How do you grip a surface where acidic side chains, lysines and histidines crowd around a few greasy leucine and methionine residues? This site on a cupredoxin family protein from Deefgea asks a binder, here a nanobody, to cover the hydrophobic patches while giving their polar neighbours either partners or room for water.

Target sequence: MLTKLSKLVLAFSGLVVSTCVWSSGSHHAHDPMGEPAKTTTRTISIRMSDTMRYTPNVIQIKRGEAVTLAFKNEGQLKHEAVLGQLDELKKHAELMKMHPDMEHDDPKSISAKAGETALMKWKFTKAGTFYIACLKPGHFEAGMRAQIVVK

Starting nanobody: QVQLVESGGGLVQAGGSLRLSCAASESTSSIDFLGWFRQAPGPEREFVATIDVSSGTTYYRNSVKGRFTISRDNAKNTVYLQMNNMKPEDTAVYYCAALKLEPGVLGKFNYYWGQGTQVTVSS

This is the structural model for those sequences.
Amino acid sequence: MLTKLSKLVLAFSGLVVSTCVWSSGSHHAHDPMGEPAKTTTRTISIRMSDTMRYTPNVIQIKRGEAVTLAFKNEGQLKHEAVLGQLDELKKHAELMKMHPDMEHDDPKSISAKAGETALMKWKFTKAGTFYIACLKPGHFEAGMRAQIVVK
Amino acid sequence: QVQLVESGGGLVQAGGSLRLSCAASESTSSIDFLGWFRQAPGPEREFVATIDVSSGTTYYRNSVKGRFTISRDNAKNTVYLQMNNMKPEDTAVYYCAALKLEPGVLGKFNYYWGQGTQVTVSS
């Protein structure tokens, strides 16, 4: 008996427009440097030292390239690598001095304990000069920065 | 001056979730960081999480990393704290804060605080 199972089209009127948390204040928003990567085509090894240095301190990347940055902490102090624009990283260095118990939790950052290797996977979609910096209090000011040159 | 109003506090059982909201009275485009601090019985407010207004970069206190998520809605001048897998140690008054770097005085932020909202995690 095919009676009354008329096609009841349940239209879900999804009003999804009013609050777009995705598009504001999230690292998932469009980043001026690119985006997190799940797969990468090469690995760049970067050593971190207690002399407050990255080696190498200039890294060349082709626009559109997805890379793994492998940070090896060869020192005894905990170190970080935070990807950003220079002015942003300067402000973040000041914030970290005020609140030294902060940790980053996003794809643009890693931290590494003594002897540890930490990985950052990033696709650089925008040309420009960007930076990696350690934001542990005092390390940025001591020169713990590297350039990321994307052409 | 920016005014901040928190909401969403309350009682939750251990392992549960709460979402805090903080509405700003005006645009936060001149603010460097928005964030959450908390105060349990004791002398100091402790940092919980912040977000850089311009870049969206987030920072967390180590003890909440992986459990709490800060996010923001630019159109509504609102910052959120999603708190998952809550523990009794998370019990505190939670304060929304706006931080502005003082021009010409490196290392100094001006802090603008909300009124606070109580969060209680029962065992």

All structures and binding effects here are computed, not measured. Each candidate is compared with the template, the best design so far. Residues are numbered sequentially along each chain, without an antibody scheme.

## Tyr59Ala

How would Tyr59Ala, in CDR2, change the binder's engagement with the target? It greatly strengthens predicted engagement, and this candidate becomes the template.

The tyrosine hydrogen-bonds to target His92 and lies against His92, Met102 and His104. Alanine keeps only the latter two contacts, and the binder shifts. The bulky ring may have been preventing a better overall fit.

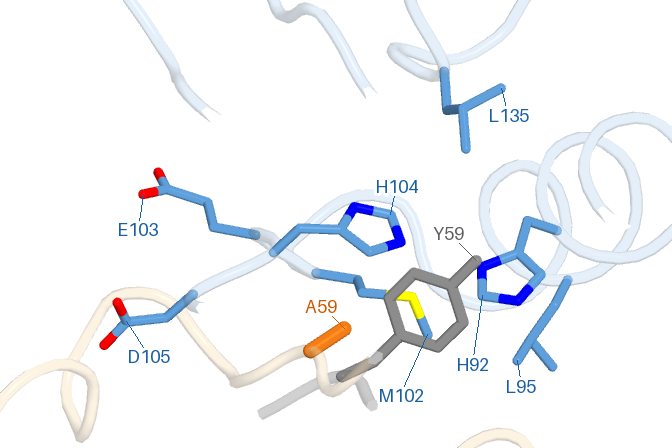
Tyr59Ala, with the old side chain in gray, the new in orange, and target residues including His92, Met102 and His104 in blue. Only one of the repeated predictions is pictured each time, with dashes for its possible hydrogen bonds; the discussion ignores those that don't recur across predictions.

## Thr57Ser

Should Thr57Ser be avoided? No, it boosts predicted binding and is carried forward.

This CDR2 residue trades hydrogen bonds to target Glu88 and Lys108, plus contact with His92, for a hydrogen bond to Asp106. Without threonine's methyl group, the hydroxyl may be freer to find a suitable partner.

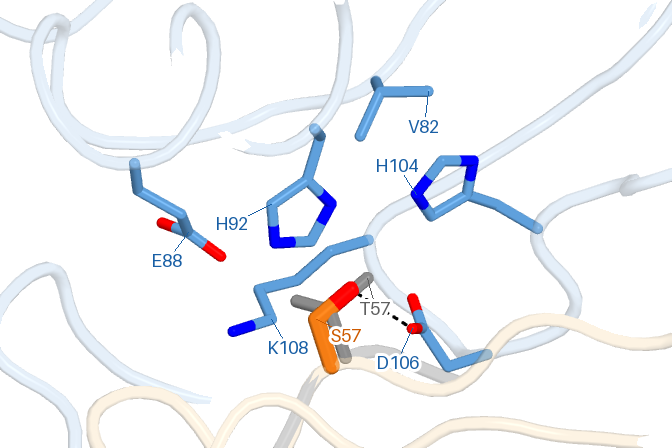
Thr57Ser near target Glu88, His92, Asp106 and Lys108.

## Phe109Ile

Which binds more strongly, Phe109Ile or the template? The template is predicted to, so it stays.

In CDR3, phenylalanine rests against Glu94 and Leu95 of the target's helix. Isoleucine keeps Leu95 but exchanges Glu94 for Met98. A flat ring probably covers this surface better than a branched chain.

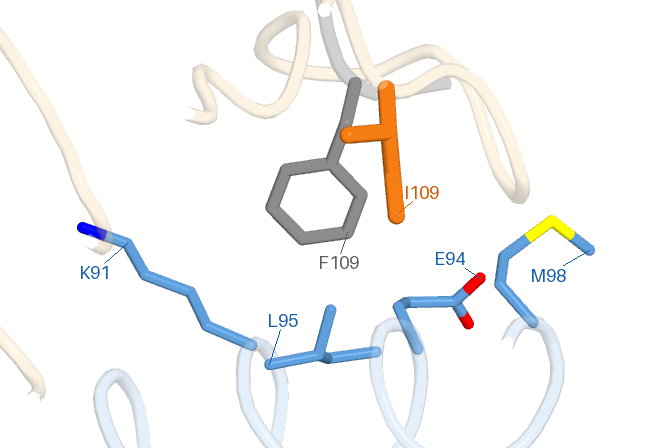
Phe109Ile beside target Glu94, Leu95 and Met98.

## Ala59Tyr

What would Ala59Tyr do to engagement? It sharply weakens the modelled interaction, and alanine stays.

Tyrosine recovers its hydrogen bond to target His92, but the binder shifts and its Ser57 leaves target Asp106 for Glu88 and Lys108. The extra hydrogen bonds apparently cannot repay the cost of accommodating the ring.

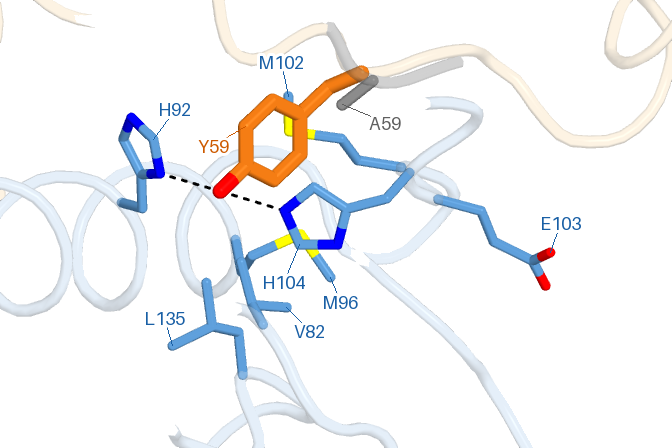
Ala59Tyr among target His92, Met102 and His104.

## Phe33Leu, Gly107Ser and Phe109Tyr

Should the combination of Phe33Leu, Gly107Ser and Phe109Tyr be avoided? Yes, predicted binding drops steeply.

In the template, CDR1's Phe33 covers target Lys91, His92 and Leu95, while CDR3's Phe109 meets target Glu94 and Leu95. Binder Gly107 only grazes the helix. The candidate cannot be placed reliably, so disrupted aromatic packing is only a plausible explanation, and no single change can be blamed.

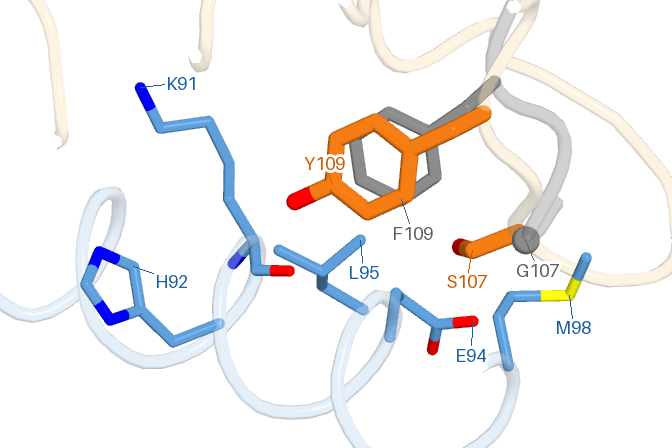
Phe109Tyr and Gly107Ser, laid onto the template's pose, near target Glu94, Leu95 and Met98.

## Ser57Phe

How does Ser57Phe rank against the template? The template is expected to bind more strongly.

Phenylalanine gives up the hydrogen bond to target Asp106 and spreads across Val82, His92, His104, Asp106, Lys108 and Ser109. Meanwhile, binder Ser55 loses its backbone hydrogen bond to target Lys108. The rigid ring may fill this space at its neighbour's expense.

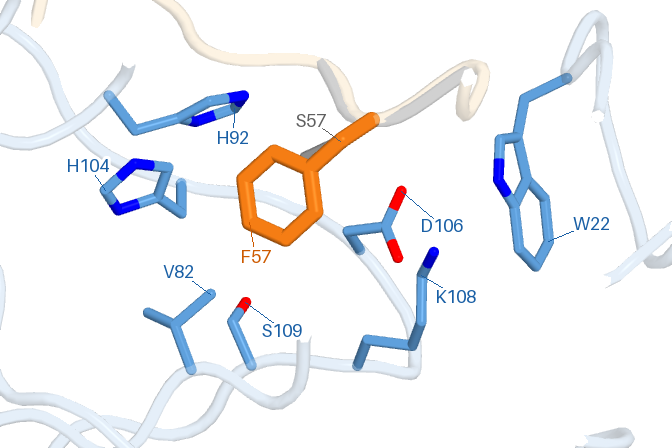
Ser57Phe near target Val82, His92 and His104, with the old binder laid onto the new pose.

## Thr58Ser

How would Thr58Ser affect engagement? Predicted engagement is about the same, so the template stands.

Both residues use their backbone to hydrogen-bond with Asp105 and Asp106 in a target loop. Threonine's additional bond to the Asp105 backbone disappears, which suggests that the main chain does most of the work here.

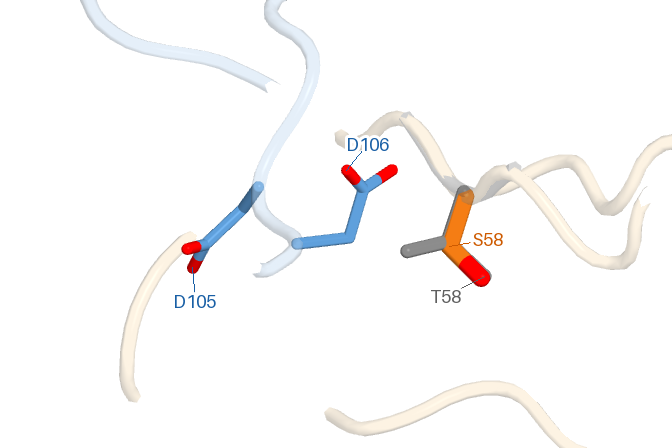
Thr58Ser beside target Asp105 and Asp106, with the old binder laid onto the new pose.

## Thr58Lys, Ala59Tyr and Leu106Arg

Is Thr58Lys with Ala59Tyr and Leu106Arg a set to avoid? Yes, computed binding falls.

The lysine preserves the backbone bonds to target Asp105 and Asp106 without adding a salt bridge. The arginine, replacing a CDR3 leucine with no steady partner, merely brushes target Glu94. Tyrosine again reaches target His92 while binder Ser57 loses its bond to target Asp106. Its earlier showing makes tyrosine the likeliest cause, though this candidate cannot separate the effects.

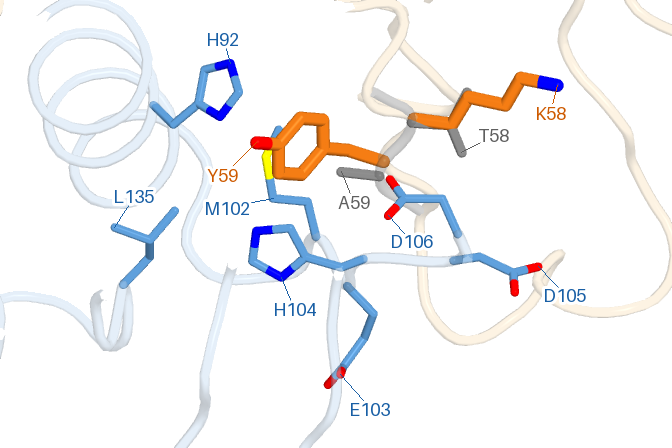
Ala59Tyr and Thr58Lys near target His92, His104, Asp105 and Asp106.

## Tyr111Asp

Which holds the target more tightly, Tyr111Asp or the template? The prediction favors the template by a wide margin.

This CDR3 tyrosine leans on target His99 and hydrogen-bonds to it. With aspartate, no dependable binding arrangement emerges. It is probably too short to reach, and its charge may be unwelcome on an already acidic surface.

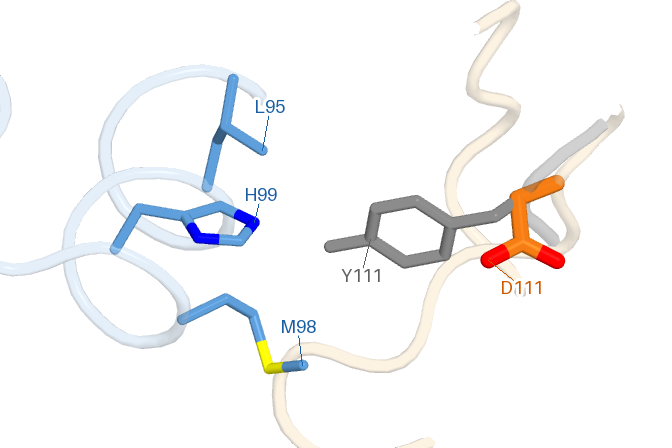
Tyr111Asp, laid onto the template's pose, near target Leu95, Met98 and His99.

## Tyr111His

How would Tyr111His alter engagement? It weakens predicted engagement, so tyrosine stays.

Histidine only skims target Met98 and His99, and the hydrogen bond to His99 is gone. Other CDR3 residues gain contacts, but these seem not to make up for tyrosine's longer reach and hydroxyl.

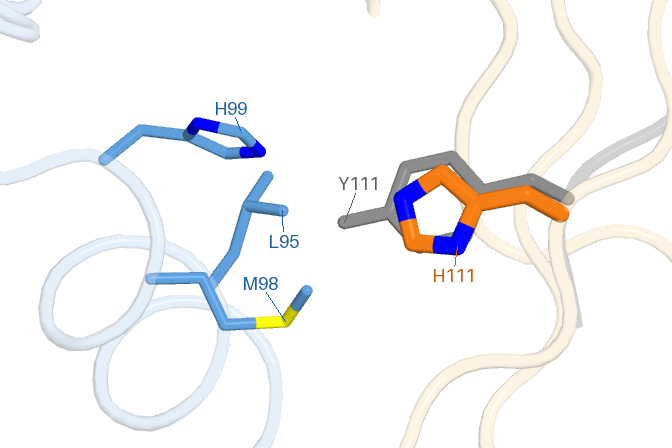
Tyr111His beside target Met98 and His99.

## Ser29Phe

Should Ser29Phe be avoided? Not necessarily: it is predicted to be neutral, and it is not carried forward.

Neither side chain at this CDR1 position makes lasting contact with the target, so the added hydrophobic surface presumably has nothing to cover.

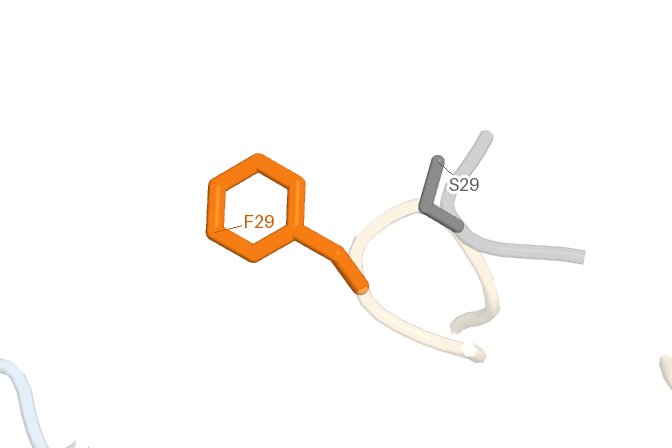
Ser29Phe, with no target residue close enough to draw.

## Asp32Gly, Thr50Ile and Ser55Tyr

Which binds better, the template or a candidate with Asp32Gly, Thr50Ile and Ser55Tyr? The template has the stronger predicted binding.

Isoleucine settles against target Leu95 and Met102, which threonine hardly reaches. Tyrosine replaces serine's hydrogen bonds to target Glu88 and Lys108 with one to Asp87. Glycine removes the salt bridge to target Lys91, and binder Thr58 loses its bonds to target Asp105. Together, the polar losses may outweigh the added packing.

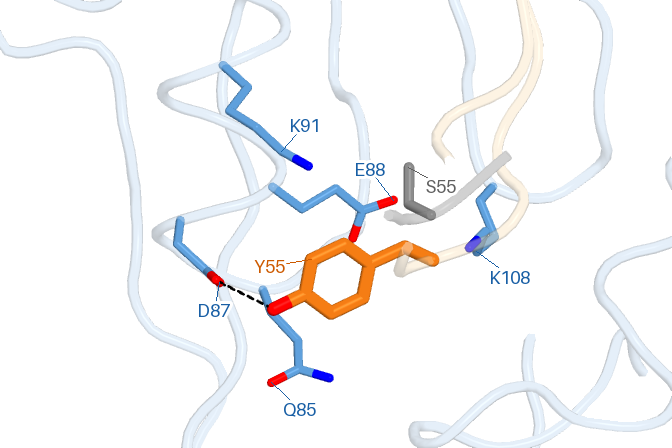
Ser55Tyr near target Gln85, Asp87 and Glu88.

## Asp52Glu

What does Asp52Glu do to engagement? It greatly weakens the computed interaction, and aspartate stays.

This CDR2 aspartate touches and hydrogen-bonds to target His92, despite sitting near the like-charged Glu88. Glutamate keeps that awkward neighbour but loses His92. The binder shifts, and its Ser55 loses a hydrogen bond to target Glu88. Since the charge is unchanged, length seems to be the problem.

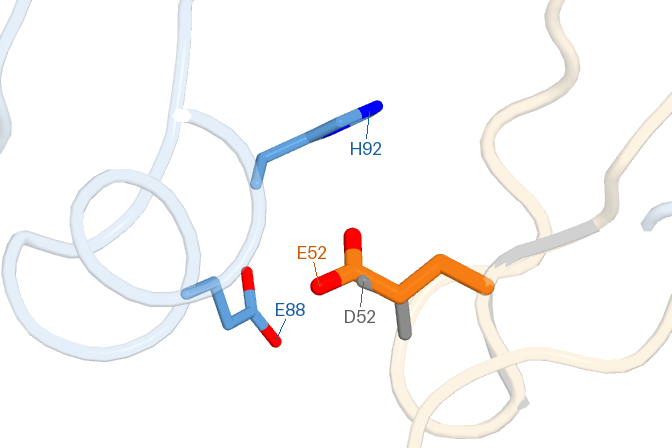
Asp52Glu near target Glu88 and His92, with the old binder laid onto the new pose.

## Ser57Leu, Thr58Arg and Gly107Pro

Should the combination of Ser57Leu, Thr58Arg and Gly107Pro be avoided? No, it improves predicted binding and becomes the template.

Leucine exchanges serine's hydrogen bond for packing against target Val82, His92, His104, Asp106 and Lys108. Arginine keeps the main-chain bonds to target Asp105 and Asp106 and adds a salt bridge to Asp106. Proline rests on target Glu94, which glycine only grazes. Each could help, but none is tested alone.

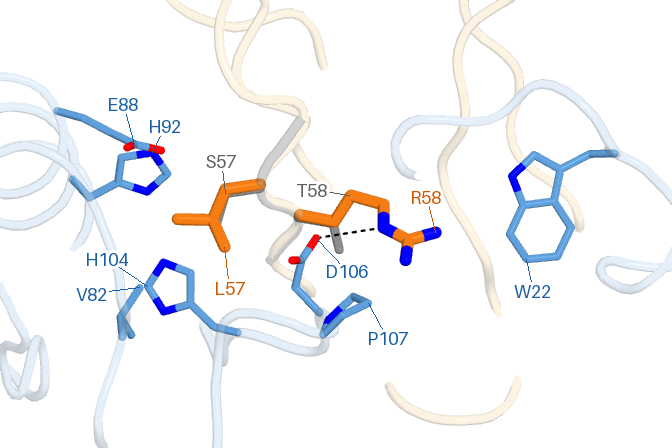
Ser57Leu and Thr58Arg near target Val82, His92, His104 and Asp106, with the old binder laid onto the new pose.

## Ala59Tyr beside Leu57 and Arg58

How does Ala59Tyr rank against this updated template? The template is predicted to bind far more strongly.

Tyrosine adds target His92 and Met96 to alanine's contacts, and binder Asp52 gains a salt bridge to target Lys91, while binder Arg61 loses packing against target Asp101. These contacts alone do not explain so large a drop.

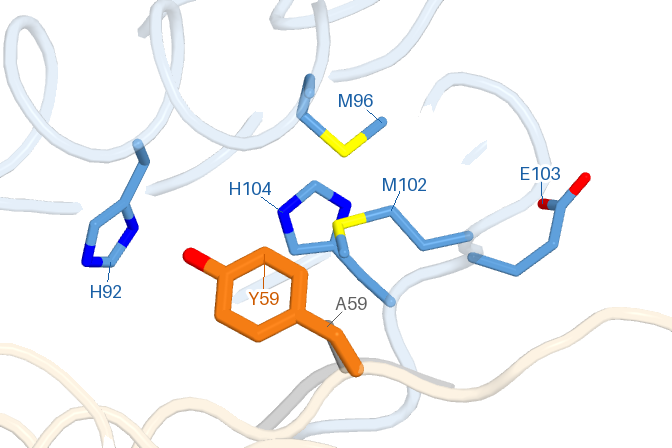
Ala59Tyr among target His92, Met96, Met102 and His104.

## Phe33Ser, Thr50Asn and Arg58Asp

How would Phe33Ser, Thr50Asn and Arg58Asp together change engagement? They weaken predicted engagement severely, leaving the template in place.

No trustworthy pose emerges, so the reasons are inferred from the old contacts. Serine removes a ring from the target's helix, asparagine puts an amide near target Leu95 and Met102, and aspartate could repel target Asp106 where arginine forms a salt bridge.

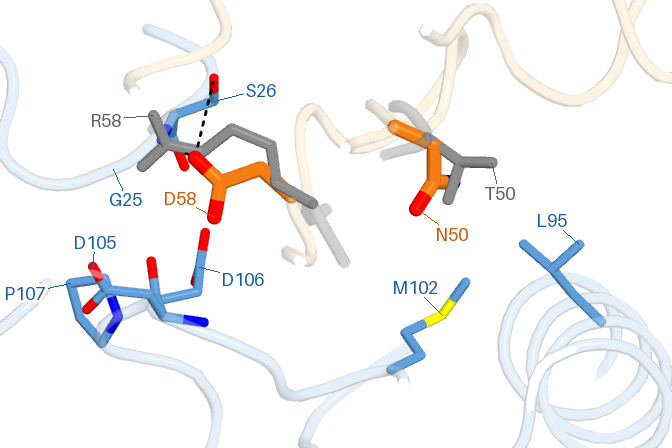
Arg58Asp and Thr50Asn with target Leu95, Met102, Asp105 and Asp106.

## What this target wants

The best design carries Thr57Leu, Thr58Arg, Tyr59Ala and Gly107Pro. Its interface is confidently modelled, and it is predicted to bind far better than the starting nanobody.

Final sequence: QVQLVESGGGLVQAGGSLRLSCAASESTSSIDFLGWFRQAPGPEREFVATIDVSSGLRAYRNSVKGRFTISRDNAKNTVYLQMNNMKPEDTAVYYCAALKLEPGVLPKFNYYWGQGTQVTVSS

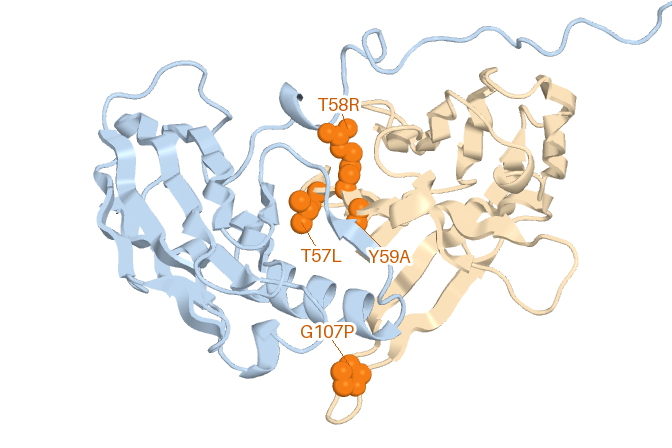
The final complex, with the target in pale blue, the binder in pale orange and side chains that differ from the start as orange spheres.

Along the target's helix and the adjoining His99, the predictions favor keeping the binder's aromatic residues: Phe109, Tyr111 and probably Phe33, which is only changed alongside others. They also favor a short aspartate at binder position 52 to meet target His92. Binder Asp32 pairs with target Lys91, while framework residues Phe37, Phe47 and Arg61 meet target His99, Met102 and Asp101.

In CDR2, the clearest preference is for a small alanine over tyrosine at 59, next to a backbone at 58 that bonds to the target's acidic loop. A flexible, hydrophobic leucine at 57 and a positive arginine at 58 are favored as a set with proline at 107 in CDR3.

The predictions argue against the aromatic rings tried at 57 and 59, a longer acid at 52, isoleucine at 109 and shorter side chains at 111. On this surface, a side chain's fit appears to matter more than how many contacts it makes.